Design review: a nanobody against N-acetyltransferase 9

This site on N-acetyltransferase 9 from Smittium culicis poses a mixed chemical problem. It combines a strand edge that offers backbone hydrogen bonds, a hydrophobic helical surface, and both acidic and basic side chains. A binder has to cover the greasy surface while leaving the polar groups with partners or water. All structures and binding effects described here come from computation, not from experiment.

The target sequence: MIGDVNLYINDDYNPKRAEIEVMIADNKFRGQGIAQEALELMMKFSVTKIGITTFYGRILEKNAASIGLFKKLGFIQTERSEFFKQVTLELQLDDDNVEEYKNAYNLVKVQNYA

The starting nanobody: QVQLVESGGGLVQAGGSLRLSCAASGSVSSEDAMGWYRQAPGKQRELVATIIGEIIKIYADSVKGRFTISRDNAKNTVYLQMNSLKPEDTAVYYCRHQSAYSSDSDAYWGQGTQVTVSS

Computed backbone of the complex, before any changes:
Amino acid sequence: MIGDVNLYINDDYNPKRAEIEVMIADNKFRGQGIAQEALELMMKFSVTKIGITTFYGRILEKNAASIGLFKKLGFIQTERSEFFKQVTLELQLDDDNVEEYKNAYNLVKVQNYA
Amino acid sequence: QVQLVESGGGLVQAGGSLRLSCAASGSVSSEDAMGWYRQAPGKQRELVATIIGEIIKIYADSVKGRFTISRDNAKNTVYLQMNSLKPEDTAVYYCRHQSAYSSDSDAYWGQGTQVTVSS
């Protein structure tokens, strides 16, 4: 097993908000492009087919690789927990961003199946 | 065209486990999204879990830590392992296959399998 990129949708409280958990071994981050591509596909699918508009992740503050990856994808830090030694990184999409994600998702699928 | 056959539903006591299977046939790819939706009486159909490829997994928060989605590409089969079942998990569970062509956005559904969790 290579690892998992998981999304959890907050269906009772805010159905457009979802938490990302990345459970990938350190070796997978040596091929950072693979993890980035998986996260991008997951986010594009979630926006397009499920209607998610806000993503967040809680990451150990010592995990510079994961923090760097999320920041590269446009996430910003919104919280820090001293007790848990974690930061919260969040990406909130406006209507224009949502439309961009939908367009990007549809173009990728057309090219891959043409 | 894709055909989906669900199995593994039934009656189970709260706290129990079930494993749902969805065998796919027809024009399927290991890159397609496959997953499970559920519908309780009087409620809208809702996402439970979706898998894309081997590593992308999407879950409703209400099943986090209790349900696990997986696939066996050699058998074109997707599984939902449901543990620590609660009465509110009672529903008809539908397998869904999603192929995303921009000019053809067909989604395929199974006929559903009943899951009933008694308290």

Residues are numbered sequentially along each chain, not by an antibody scheme. At the start, the nanobody's CDR2 pairs with the target strand running from V5 to I9 and rests against the helix bearing A38, L41, M42 and F45. CDR3 lies near the target's K49 and K109. Each variant is compared with the parent, the best design up to that point. Swaps always refer to the nanobody.

The first variant is Q98→E/A100→L, in CDR3. Q98 rests against the target's K49, and A100 grazes its K109. The pair is predicted to improve binding and becomes the parent. E98 forms salt bridges with both lysines, while L100 reaches the target's L41. Charge pairing and added hydrophobic contact are both plausible causes, and neither swap is tested alone.

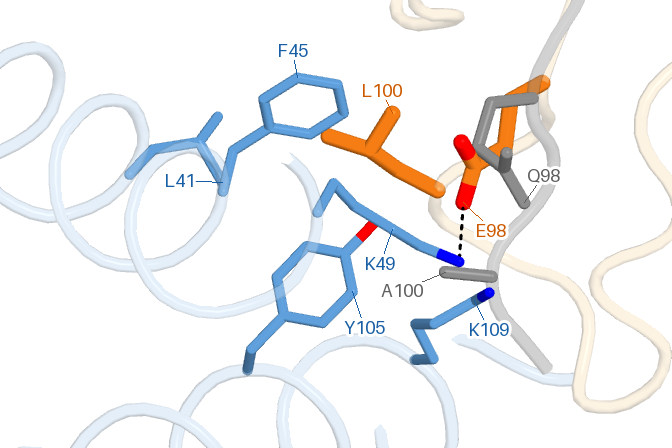
Q98→E/A100→L near target L41, F45, K49, Y105 and K109, with old side chains in gray, new ones in orange and target residues in blue. Dashes in these pictures mark polar contacts in a single prediction; the text counts only contacts that most of the models share.

I56→W changes a CDR2 residue nestled against the target's A38, L41 and M42. It is predicted to impair binding severely, and the parent stays. No reliable pose emerges, so there are no new contacts to read, but the indole is probably too large for the space.

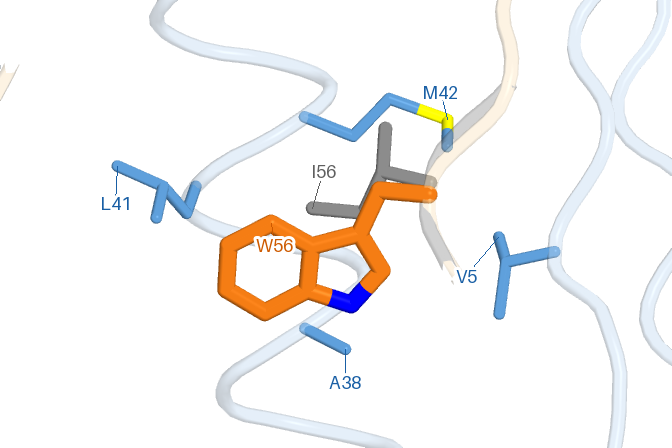
I56→W with target V5, A38, L41 and M42.

Y101→Q replaces a CDR3 ring that lies against the target's N112. Predicted binding is essentially unchanged, and tyrosine is kept. The glutamine meets the target's Y113 instead, suggesting that the ring is not essential in this parent.

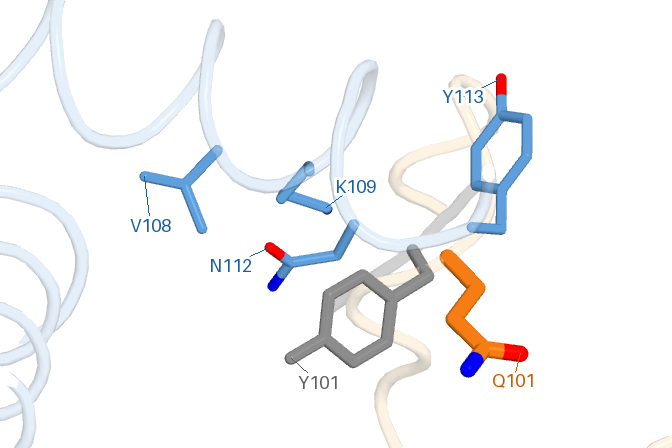
Y101→Q with target V108, K109, N112 and Y113.

In CDR2, T50→N alters a residue in contact with the target's F45. The swap is predicted to impair binding and is dropped. Asparagine only brushes the ring, likely because its polar amide is a poorer partner than threonine's methyl-bearing branch.

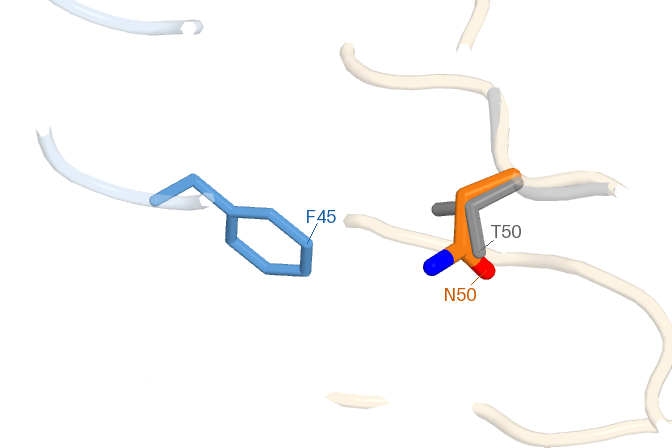
T50→N with target F45.

S105→D changes a CDR3 serine that has only a glancing contact with the target's K109. This is predicted to improve binding, and D105 is carried forward. The aspartate has no stable target partner, so contacts do not explain the gain. Longer-range attraction to the target's lysines is one possibility.

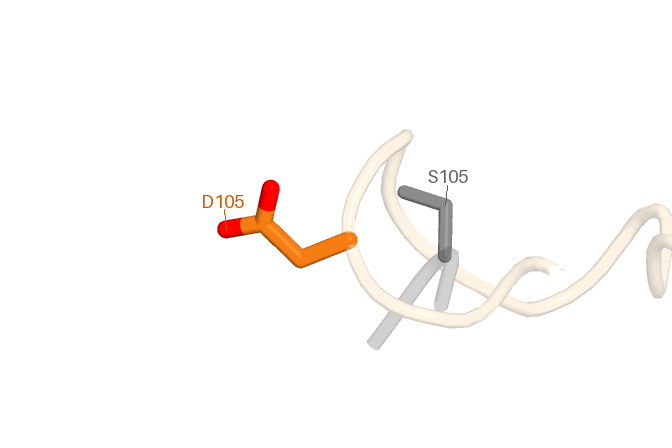
S105→D, with the old binder overlaid on the new pose and no target residue close enough to draw.

S99→A/L100→Y changes neighbors in CDR3, where S99 skims the target's K109 and L100 sits against its L41. Together they are predicted to impair binding, so neither is kept. A99 still skims K109, but Y100 lies against the target's K109 and Y113 instead of L41. Leaving that hydrophobic contact may be the cost, although the serine swap could contribute.

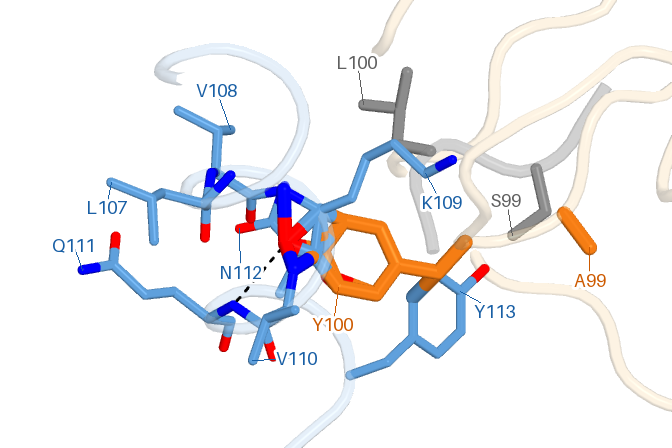
S99→A/L100→Y with the target stretch from L107 to Y113.

I55→D acts on a CDR2 residue that touches the target's A38 and makes a backbone hydrogen bond with its V5. The prediction is impaired binding, and the parent stands. The backbone bond survives, but the A38 contact goes and the carboxylate sits near the target's D4. Repulsion and lost hydrophobic contact probably both matter.

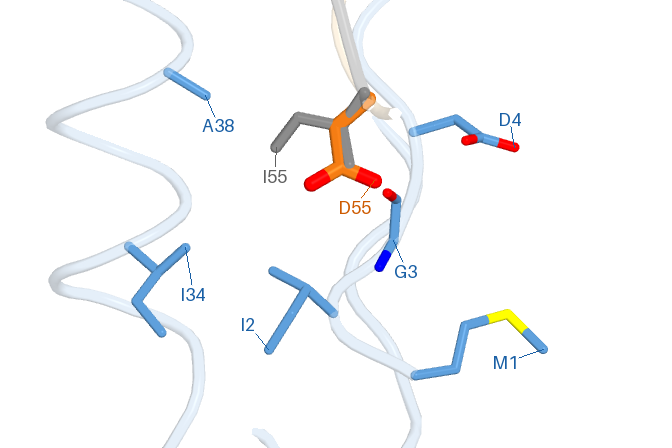
I55→D with target M1, I2, G3, D4, I34 and A38.

Further along CDR2 comes Y59→I. The tyrosine leans on the target's Y8 and pairs through its backbone with L7 and I9. Predicted binding holds about level, and the swap is not adopted. Isoleucine preserves all these contacts, which suggests that the backbone matters more here than the ring.

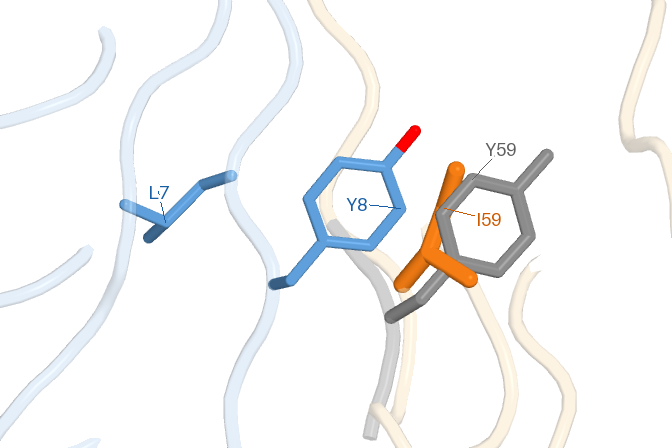
Y59→I with target L7 and Y8.

A33→V enlarges a CDR1 side chain that touches the target's F45. The variant is predicted to improve binding and becomes the parent. Valine meets the same ring, perhaps more snugly. Elsewhere, the nanobody's I55 gains contact with target F29, and its Y101 settles against target L41 and hydrogen-bonds to the backbone of target Y105. Some contacts lapse, including a hydrogen bond from nanobody S62 to target D11, so the gain may reflect a broader reseating.

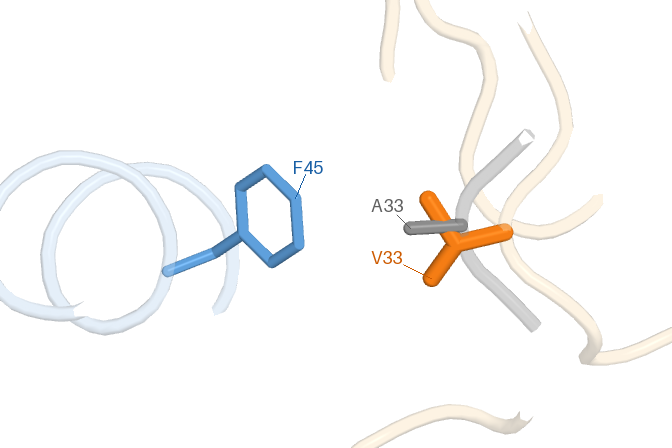
A33→V with target F45.

D104→R reverses the charge of a CDR3 residue that forms a salt bridge with the target's K49. Binding is predicted to be greatly impaired, and the swap is discarded. Arginine merely grazes the target's K109, and the nanobody's Y101 loses its hold on target L41 and Y105. The nanobody's D105 takes over the K49 bridge, apparently without making up the loss. A positive charge near these lysines probably disturbs the loop.

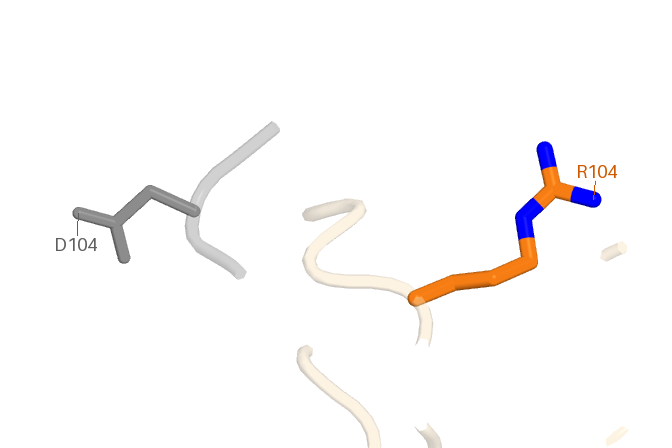
D104→R, with the old binder overlaid on the new pose and no target residue close enough to draw.

I58→V/D104→N involves both CDR2 and CDR3. I58 sits among the target's L7, I9, M42, F45 and I50, while D104 pairs with its K49. The combination is predicted to impair binding and is set aside. Valine keeps L7 and I9 but no longer reaches the helix residues, and asparagine makes only faint contact with K49. Either the underfilled pocket or the missing salt bridge could be responsible.

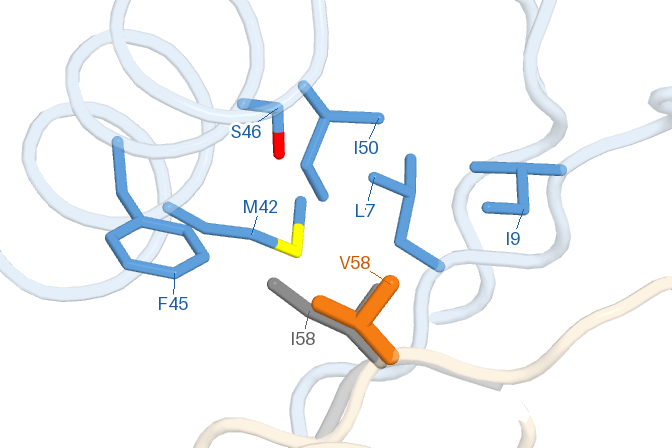
I58→V with target L7, I9, M42, F45, S46 and I50.

I55→M returns to the CDR2 isoleucine that now touches the target's D4, F29 and A38. There is little change in predicted binding, so isoleucine remains. Methionine keeps A38 and the backbone bond to V5, and trades the other contacts for the target's I2 and I34. This spot seems to offer interchangeable hydrophobic surfaces.

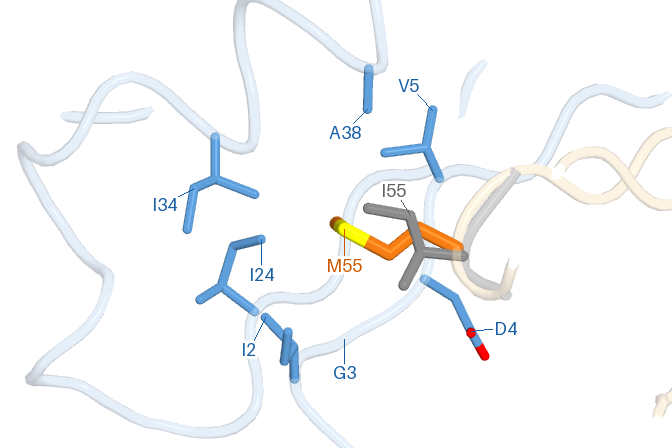
I55→M with target I2, G3, D4, V5, I24, I34 and A38.

I58→Y puts an aromatic ring where isoleucine contacts the target's L7, I9, M42, F45 and I50. It is predicted to impair binding sharply and is not retained. Tyrosine keeps most of these contacts and adds hydrogen bonds to the target's S46 and the backbone of M42. However, it loses I9, and the nanobody's Y101 comes away from target L41 and Y105. The bulkier ring may shift the whole interface, at a cost the new bonds cannot repay.

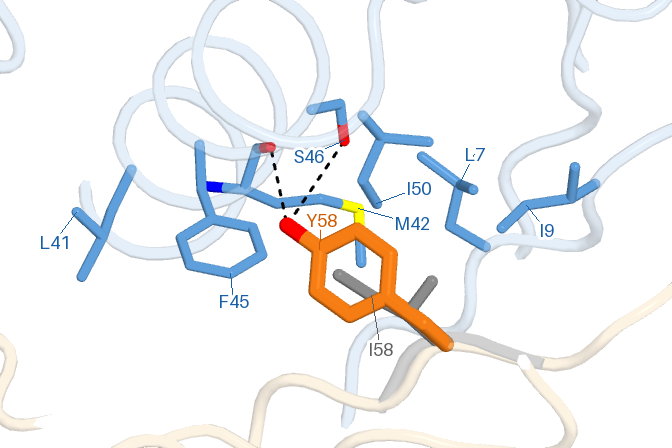
I58→Y with target L7, I9, L41, M42, F45, S46 and I50.

S103→I changes a CDR3 serine in light contact with the target's K49 and K109. Predicted binding is heavily impaired, leaving the parent in place. Isoleucine finds the target's Y113, while the nanobody's Y101 again leaves target L41 and Y105. A branched hydrophobic residue here may pull the loop into a less favorable arrangement.

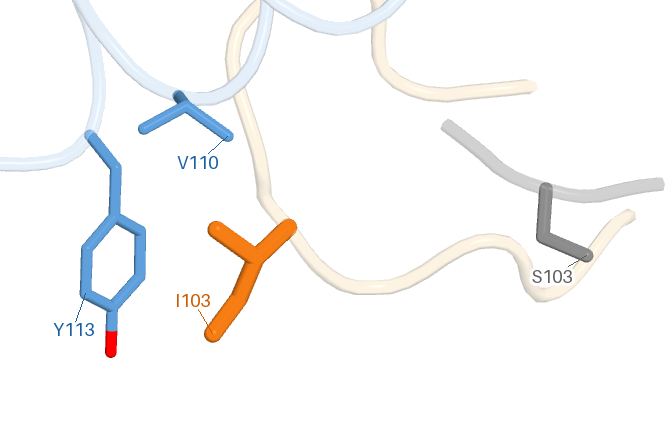
S103→I, with the old binder overlaid on the new pose, near target V110 and Y113.

L100→I changes only the branching of the CDR3 residue that meets the target's L41. This is predicted to impair binding, and leucine stays. Isoleucine touches both L41 and Y105 of the target, but the nanobody's Y101 loses its contacts with them. Branching close to the backbone may unsettle that neighbor, so hydrophobicity alone seems insufficient.

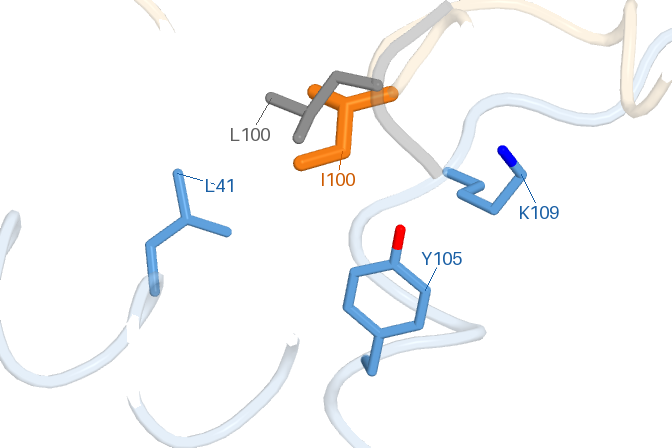
L100→I with target L41, Y105 and K109.

I56→W is tried on the current parent, where the isoleucine contacts the target's V5, A38, L41 and M42. Once more it is predicted to impair binding severely, and it is dropped. The lack of a dependable pose on either parent supports the idea of a tight size limit.

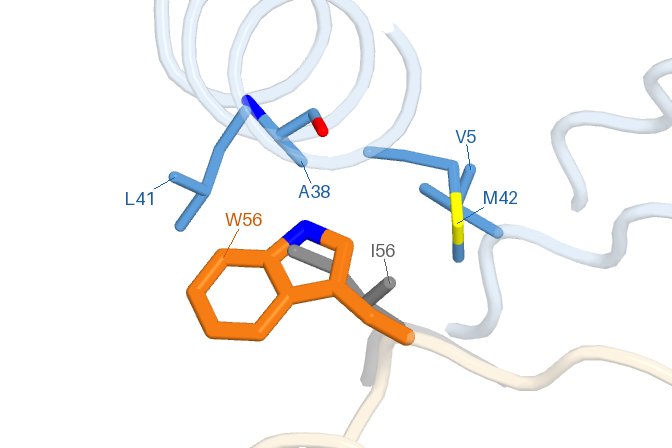
I56→W in the current parent, with target V5, A38, L41 and M42.

I55→F places a ring where isoleucine meets the target's D4, F29 and A38. Predicted binding is about the same, and the parent is retained. Phenylalanine contacts the target's I2, F29 and I34 and preserves the backbone bond to V5. Like methionine, it appears to find room without any net benefit.

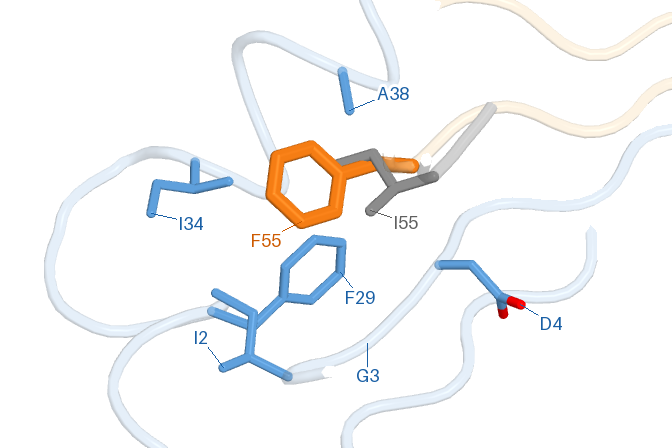
I55→F with target I2, G3, D4, F29, I34 and A38.

S103→D adds a charge at the serine that brushes the target's K49 and K109. The predicted effect is negligible, and serine stays. Aspartate does form a salt bridge with K109, but the cost of shedding water may cancel its value.

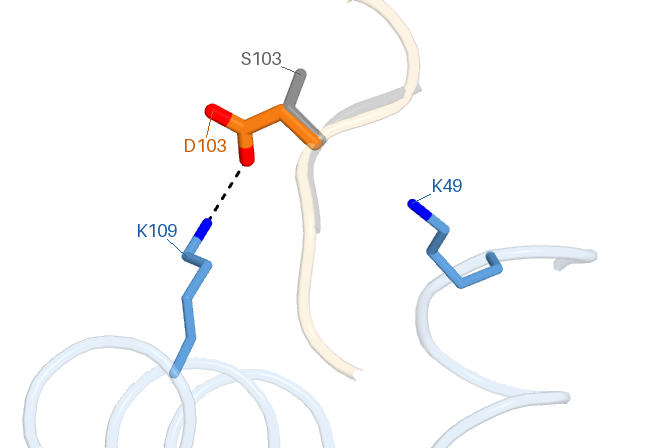
S103→D with target K49 and K109.

The best design carries A33→V/Q98→E/A100→L/S105→D. It is predicted to bind far better than the starting nanobody, and its interface is modelled with confidence.

The final sequence: QVQLVESGGGLVQAGGSLRLSCAASGSVSSEDVMGWYRQAPGKQRELVATIIGEIIKIYADSVKGRFTISRDNAKNTVYLQMNSLKPEDTAVYYCRHESLYSSDDDAYWGQGTQVTVSS

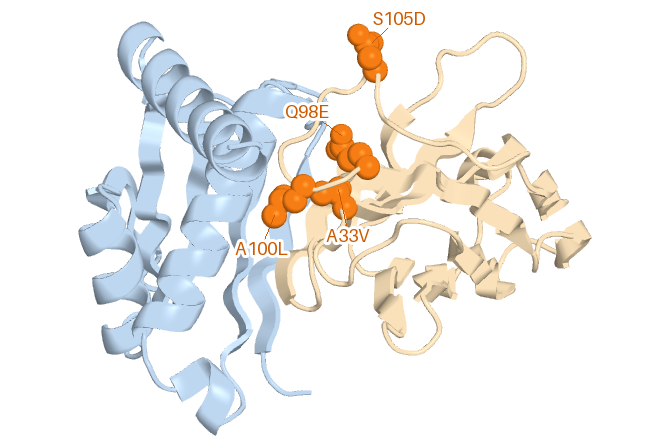
The whole final complex, with the target in pale blue, the nanobody in pale orange and side chains that differ from the start as orange spheres.

The predictions favor a binder that pairs with the target's strand edge and fits the adjacent hydrophobic surface closely. Nanobody positions 55, 57, 59 and 61 supply the backbone hydrogen bonds to target V5, L7 and I9. Alongside them, nanobody K57 pairs with target D4, and K64 with E19 and E21, though neither lysine is varied here. Isoleucine is favored at nanobody positions 56 and 58, where large aromatics are best avoided. Position 55 accepts isoleucine, methionine or phenylalanine but not aspartate, and position 59 accepts isoleucine as well as tyrosine. The target's F45 suits compact, branched partners, with valine preferred over alanine at 33 and threonine over asparagine at 50.

In CDR3, the predictions favor leucine at 100 against target L41 and a net negative charge near the target's lysines, with E98 and D104 bridging to K49 and D105 helping without a fixed partner. Position 103 suits a small polar or acidic residue. Arginine at 104 and isoleucine at 100 or 103 are best avoided. Each coincides with the nanobody's Y101 leaving target L41 and Y105, so a new contact should be weighed against what it displaces.